Fitting a minibinder to the phosphodiesterase RpfG

The surface covered in this tutorial is a largely hydrophobic patch of helices, bordered by loops carrying aspartates. It belongs to the cyclic di-GMP phosphodiesterase response regulator RpfG from Bacillota, and a 94-residue minibinder meets it with three helices and a loop. All structures here are predicted, and every change in binding is a computational estimate rather than a measurement.

Target sequence: MGHSTDINENEHLQYIFNDYKSGIEHGILVANLTYELAKRLKLDERECYELKIAGMMHDIGKLKLSEYLYGRNSGELSVEEMKYMRMHSKISFDVLKNYDYSDNIMKVVLYHHECFDGSGYPDNLKGTDIPLGARILKVTDEFAALISDRPYRKAFDIDTAVNILIEEIKNLDMRVFIEFQRMIHEEETFEIIRNSKIDLDSLSLEDILSFAD

Starting binder: MTKKEAIKKLQKIYKESDEESSFAILMIGFSIVFVSVAKNVFLSILKAYVIRNLKKALKGLKFTEEQEEVIKEAIRLIAEGFDELEKKEEEEKK

Predicted complex (target, then binder):
């Protein structure tokens, strides 16, 4: 009996393929916002380029975690599963080190969930001990996630997303966040967001089944 | 060409690309690395989806002959990567 819950099996298929689509869409948006914020913070062109790459690649380890989670219980996450979710930056680091990305890119990917007040992960770095690129990426990554549709939540508008970031301001580098606030309300940035929306094929159940024989 | 070499060459092409082309190049680089972490029972369908979207992103873009060869080889590495993963998955079931 391999056919007992076709609805749940089809839903699982949808989640697997959405991971690639969302990885590309989120990565491009984060890459472009991170590059622009780095420029405004006066980082040199080499570092701005490196941060754009870090933005594109930072979540690759989440794709590995997504496979792990969908291959287990459909209900509550275990303590071990929650620990894996918090390790996605380390998993991204481990994947990327096989490809000779620069030390700066690697550090930024590893530390982009460190919080300015020292409450982040994986190493609880605090303040300026956190690489500047990681402090930049944290702001742009969190903002990009808030203005993007998620499986269980619609995108917030820009003003709402900014207010949510303000509620957690102790986690952010204030200098970086102030420049981000200036940046995000400019017309050029609205163009960046608009142009970062890549038109990938949707992953509806019908589309997934049309690839099967 | 190895996946490491492809990533380096794609980064060079990215620096030489306009905005629309740079999106396609970033997608190709992401997909090379994505194959290394992909693991599910629908690898052949996932392969088709990935390749189709990369070709869609490349449609209408202009590259030099040298750049086109790198892109062609990068897409080949992605397709072969999925084939290798599918072979491993079948062996693990045995």
């Amino acid at each position: 009996m391999g056919h007992s819950t076709d609805i749940n099996e089809n839903e699982h298929l949808q989640y697997i393929f959405n991971d690639y689509k969302s990885g590309i869409e989120h990565g491009i948006l984060v890459a472009n916002l991170t590059y622009e914020l780095a420029k405004r913070l006066k980082l040199d062109e080499r570092e701005c380029y490196e941060l754009k790459i870090a933005g594109m690649m930072h979540d690759i380890g989440k794709l590995k975690l997504s496979e792990y989670l969908y291959g287990r219980n459909s209900g509550e996450l275990s303590v071990e599963e929650m620990k894996y979710m918090r390790m996605h930056s380390k998993i991204s680091f481990d994947v990327l080190k096989n490809y000779d990305y620069s030390d700066n890119i690697m550090k930024v990917v590893l530390y982009h969930h460190e919080c300015f007040d020292g409450s982040g992960y994986p190493d609880n770095l605090k303040g300026t001990d956190i690489p500047l690129g990681a402090r930049i990426l944290k702001v742009t990554d969190e903002f990009a996630a808030l203005i993007s549709d998620r499986p269980y939540r619609k995108a917030f508008d820009i003003d709402t997303a900014v207010n949510i970031l303000i509620e957690e301001i102790k986690n952010l580098d204030m200098r970086v966040f102030i420049e981000f606030q200036r940046m995000i309300h400019e017309e050029e940035t609205f163009e960046i967001i608009r142009n970062s929306k890549i038109d990938l094929d949707s992953l509806s159940l019908e589309d997934i089944l049309s690839f099967a024989d | 060409m190895t996946k490491k070499e492809a990533i380096k060459k794609l980064q060079k092409i990215y620096k030489e690309s306009d905005e629309e082309s740079s999106f396609a190049i970033l997608m190709i680089g992401f997909s090379i690395v994505f194959v290394s972490v992909a693991k599910n029972v629908f690898l052949s369908i996932l392969k088709a989806y990935v390749i189709r979207n990369l070709k869609k992103a490349l449609k209408g873009l202009k590259f030099t002959e040298e750049q086109e060869e790198v892109i062609k080889e990068a897409i080949r590495l992605i397709a072969e990567g999925f084939d290798e993963l599918e072979k491993k998955e079948e062996e693990e079931k045995k």

Each design is compared with the reference, the best binder so far. Positions always refer to the binder, while residues written like Y20 belong to the target.

Q: What follows from K to Y at position 15, G to V at position 29 and F to L at position 30? The lysine touches target Y49, the glycine grazes M57, and the phenylalanine sits among Y20, G23, I24, M56, M57, I60 and L63.

A: Predicted binding is greatly reduced, and no reliable complex emerges. Leucine may underfill the pocket, or valine may crowd its edge, but their effects cannot be separated.

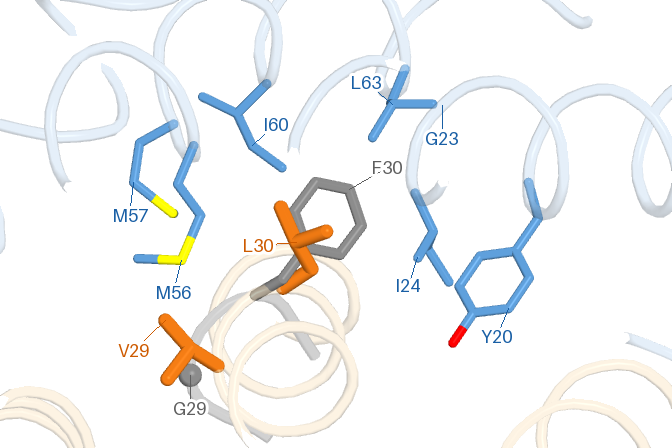
F to L at position 30 and G to V at position 29 near Y20, M56 and M57, with old side chains gray, new ones orange and target residues blue. Throughout, dashed lines are the polar contacts of just the one model drawn; some don't hold up in repeat predictions, and the text doesn't count them.

Q: What about I to L at position 7, Y to W at position 49 and V to D at position 50? The isoleucine meets Y99 and Y101, and the valine meets Y20. The tyrosine lies against F17, Y20, L203 and F211 and hydrogen-bonds to the D201 backbone.

A: The combination is predicted to be severely damaging. The binder cannot be placed with confidence, possibly because tryptophan lacks the bonding hydroxyl and aspartate brings charge into a nonpolar contact.

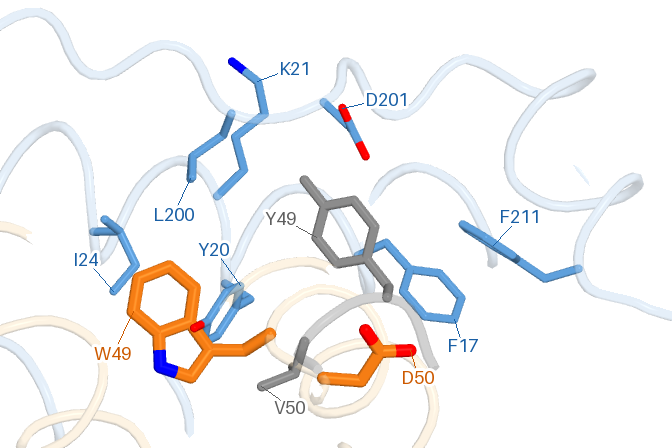
Y to W at position 49 and V to D at position 50, laid onto the earlier pose near F17, Y20 and D201.

Q: How does F to T at position 23 fare? The ring contacts I28, N32, N195 and I198.

A: Predicted binding is improved, and this design becomes the reference. Threonine touches only I28, while positions 11 and 14 gain hydrogen bonds to the target backbone. A bulky ring may suit this partly polar site poorly.

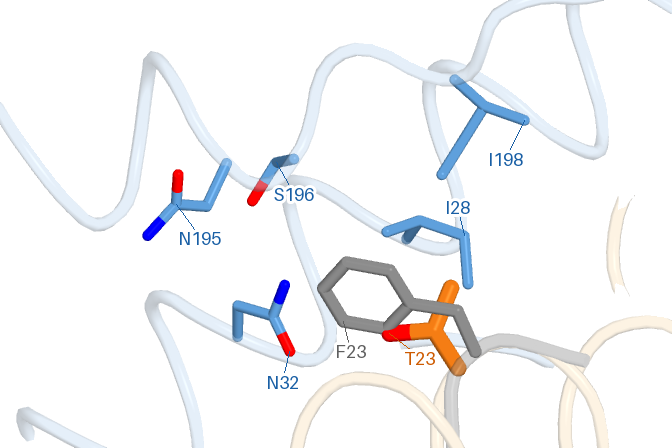
F to T at position 23 beside I28, N32, N195 and I198.

Q: What happens with Y to F at position 14, V to D at position 37 and N to G at position 53? The tyrosine touches target Y49, K52 and I53, and the valine touches L63, K64 and V95. The asparagine meets L200 and bonds to the D201 backbone.

A: Predicted binding is sharply reduced. Positions 14 and 53 lose their hydrogen bonds, and aspartate retains only V95. Charge in a greasy site plausibly adds to the cost of the missing bonds.

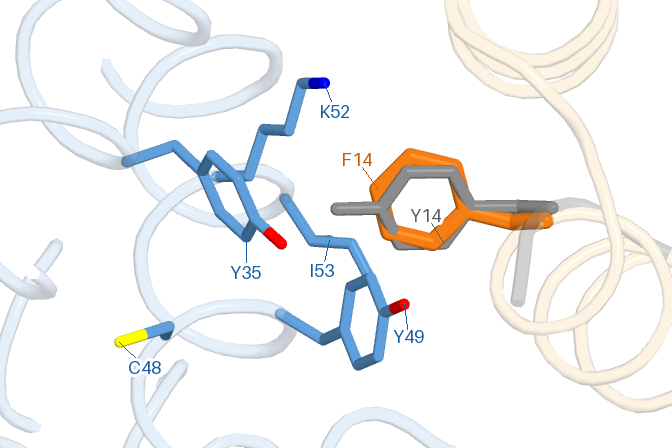
Y to F at position 14 beside target Y49, K52 and I53.

Q: And Y to L at position 14 alone? Besides its packing contacts, the tyrosine hydrogen-bonds to the backbone of target Y49.

A: This replacement is predicted to be advantageous and is carried forward. Leucine keeps Y49 and I53, while position 26 gains I28 and position 30 gains L63. The hydrogen bond appears dispensable, and a smaller side chain may let the second helix settle closer.

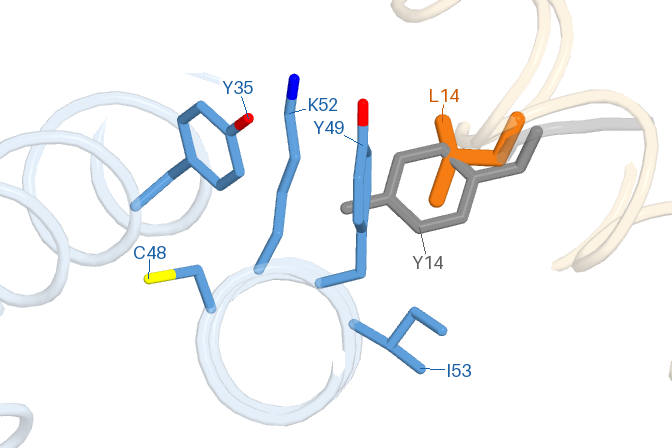
Y to L at position 14 near target Y49, K52 and I53.

Q: What comes of M to P at position 27, G to I at position 29 and L to Y at position 54? The methionine rests on I24, while the glycine only brushes M57 and the leucine Y20.

A: Together they are predicted to be highly damaging. Proline reaches I24, I28 and I198, and tyrosine bonds to Y20, but proline probably strains the second helix, a cost that added contacts would not reveal.

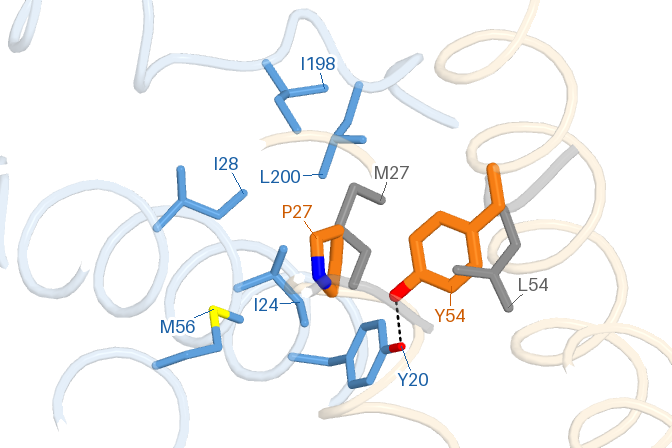
M to P at position 27 and L to Y at position 54 near Y20, I24 and I28.

Q: Does I to L at position 45 matter? The isoleucine contacts F17, F211 and A212.

A: Predicted binding is essentially unchanged, so the reference stays. Leucine keeps F17 and A212, and position 48 picks up F211, which may compensate.

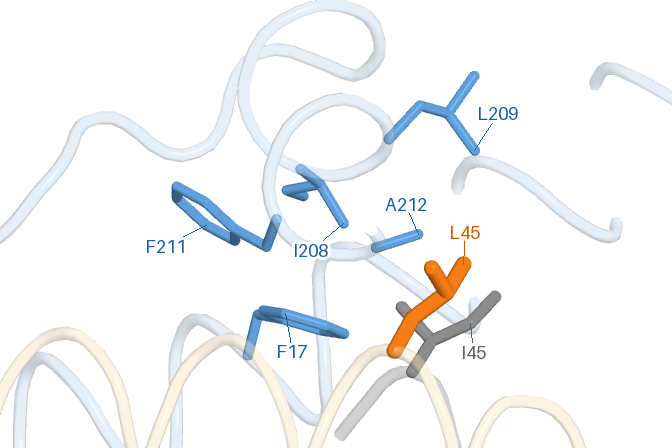
I to L at position 45 beside F17, F211 and A212.

Q: What does L to M at position 26 do? The leucine lies against I28, K52 and M56.

A: It is predicted to be tolerated, with no clear gain, and is not kept. Methionine holds the same partners and adds A31, suggesting that either nonpolar chain fits.

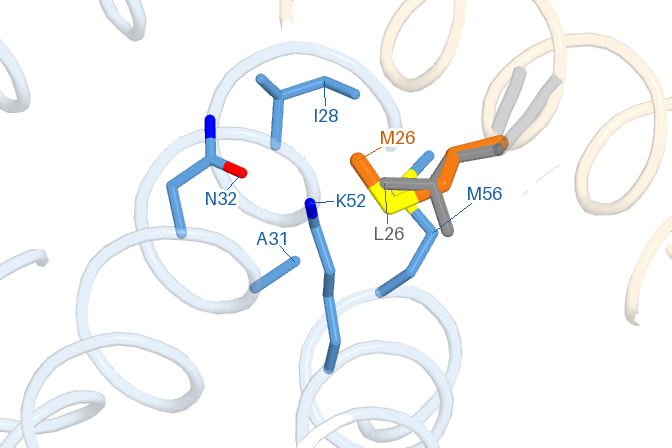
L to M at position 26 among I28, A31, K52 and M56.

Q: How about F to Y at position 42, Y to F at position 49 and L to P at position 54? The phenylalanine touches E9 and L13, the tyrosine spans F17, Y20, D201 and L203, and the leucine skims Y20.

A: Predicted binding is strongly reduced. Position 42 keeps its partners, but position 49 loses Y20 and D201, including the hydrogen bond. The missing hydroxyl, a proline in the third helix, or both could be responsible.

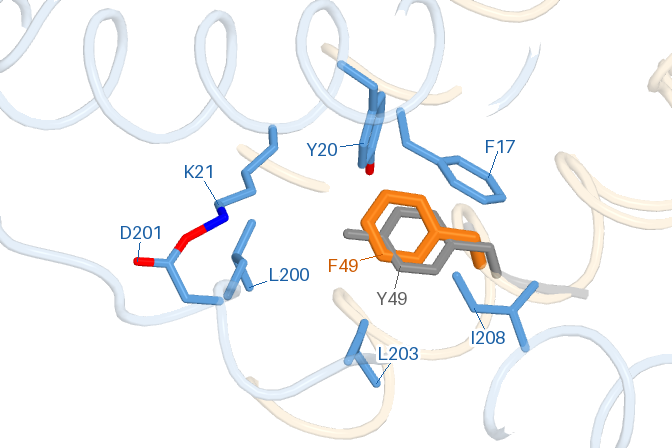
Y to F at position 49 near F17, Y20, D201 and L203.

Q: What is the effect of S to L at position 31? The serine hydrogen-bonds to Y20.

A: The replacement is predicted to be damaging. Leucine touches Y20 without bonding, position 30 loses Y20 and G23, and position 53 loses its bond to D201. The extra bulk seems to disturb the surrounding fit.

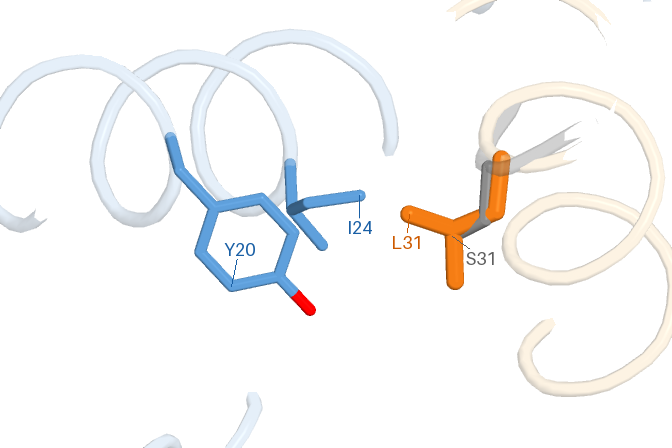
S to L at position 31 beside Y20 and I24.

Q: Where does E to K at position 19 lead? The glutamate only grazes N32 and N195.

A: Predicted binding is about unchanged, and the reference stands. Lysine finds no lasting partner, so charge probably matters little here.

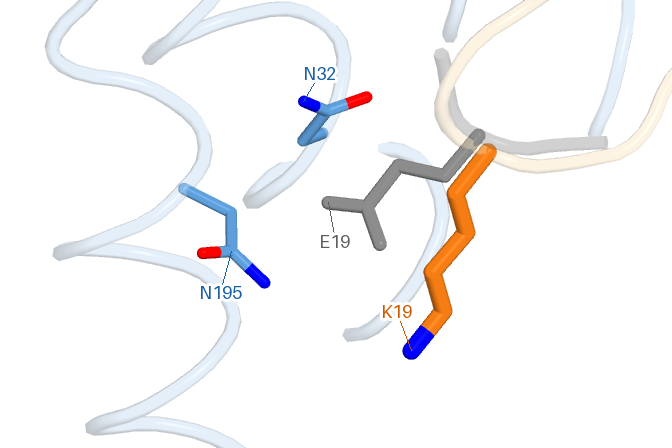
E to K at position 19 near N32 and N195.

Q: What about N to Q at position 40? This loop asparagine makes only faint contact with I16.

A: Predicted binding is reduced. Glutamine rests more fully on I16 and position 45 gains I208, while position 30 loses L63. That loss also occurs in tolerated designs, so the contacts do not explain the result.

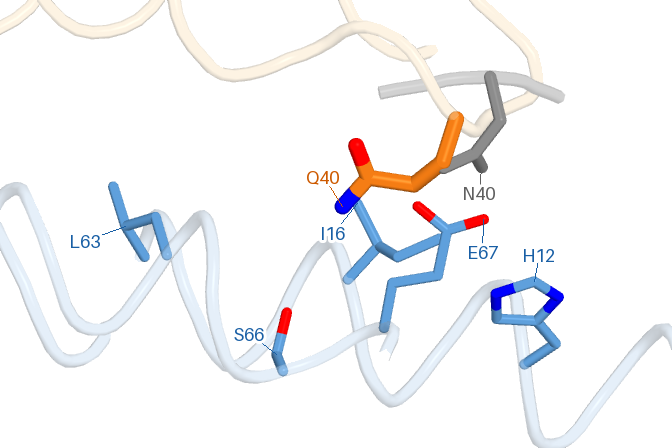
N to Q at position 40 near H12, I16 and E67.

Q: What follows from L to R at position 26, L to G at position 46 and Y to W at position 49? The first leucine touches I28, K52 and M56, the second touches I16 and F17, and the tyrosine links F17 and Y20 to the D201 loop.

A: This set is predicted to be severely damaging, with no dependable binding arrangement. Arginine near K52, lost packing at glycine and an oversized tryptophan could each contribute.

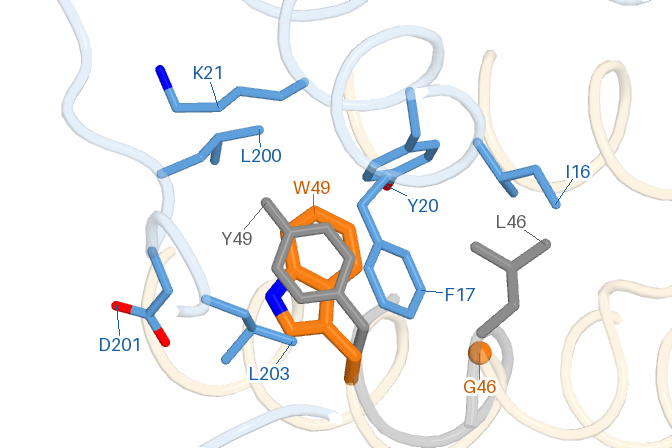
Y to W at position 49 and L to G at position 46, laid onto the earlier pose near I16, F17 and D201.

Q: How do T to Q at position 23, F to K at position 42 and I to L at position 45 fare? The threonine touches I28, the phenylalanine E9 and L13, and the isoleucine F17, F211 and A212.

A: Predicted binding is improved, and all three enter the reference. Glutamine contacts I28 and I198 and hydrogen-bonds to N32 and the N195 backbone. Lysine keeps L13, and leucine keeps F211 and A212. The new bonds are a plausible cause, though no design isolates them.

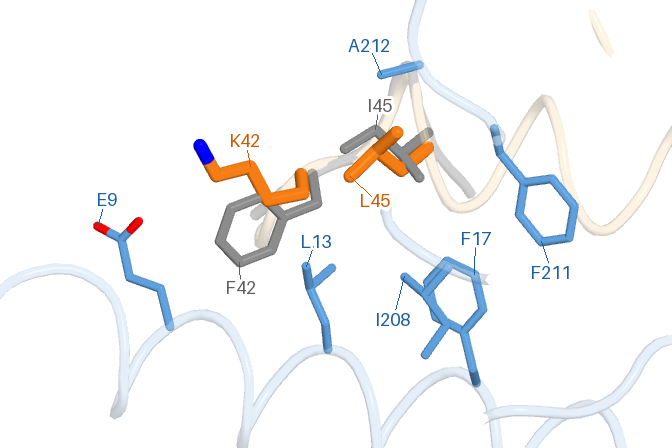
I to L at position 45 and F to K at position 42 near E9, L13, F211 and A212.

Q: What happens with Q to N at position 11, F to M at position 34 and L to M at position 45? The glutamine meets I53, the phenylalanine Y20 and L63, and the leucine F211 and A212.

A: Predicted binding is greatly reduced. All those partners remain and position 45 adds L13, F17 and I208, although position 39 loses E67. The contacts offer no clear explanation, but losing the ring beside Y20 may matter.

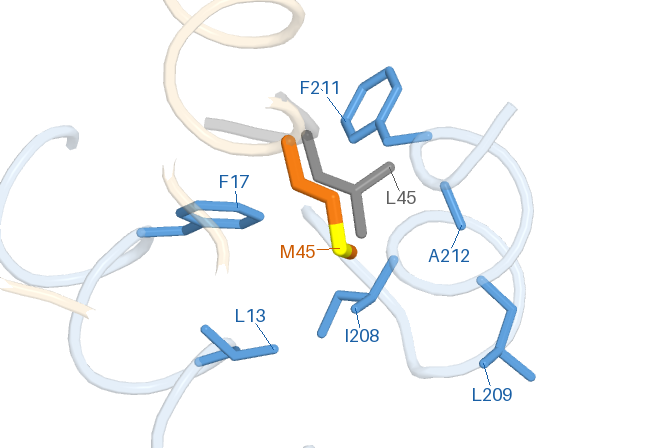
L to M at position 45 among L13, F17, I208 and F211.

The best design carries leucine at position 14, glutamine at 23, lysine at 42 and leucine at 45, and its predicted binding is greatly improved over the start.

Final binder: MTKKEAIKKLQKILKESDEESSQAILMIGFSIVFVSVAKNVKLSLLKAYVIRNLKKALKGLKFTEEQEEVIKEAIRLIAEGFDELEKKEEEEKK

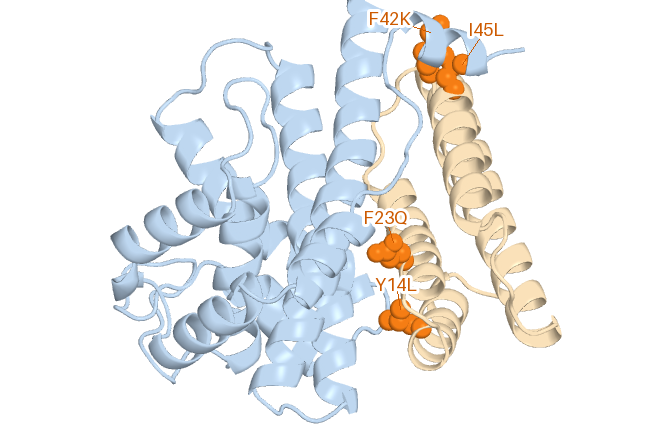
The whole final complex, with the target pale blue, the binder pale orange and side chains that differ from the start as orange spheres.

The predictions favor a hydrophobic center on the binder's second helix: phenylalanine at position 30 in the pocket around I24, M56 and I60, supported by phenylalanine at 34 and valines at 33 and 37. Beside it, position 31 suits a small serine that bonds to Y20. On the third helix, the favored design keeps leucine at position 46 against F17, tyrosine at 49 and asparagine at 53 bonding to the D201 backbone, and positive side chains at 52 and 56 facing the loop containing D199 and D201.

Toward the edges, the predictions prefer leucine to tyrosine at position 14 and a polar side chain to phenylalanine at 23, while positions 19, 26 and 45 allow some variation. They disfavor leucine at position 31 and glutamine at 40. Less certainly, since these replacements come only in groups, they also argue against helical prolines, aspartates in nonpolar contacts and exchanging the aromatic side chains at positions 30, 34 and 49.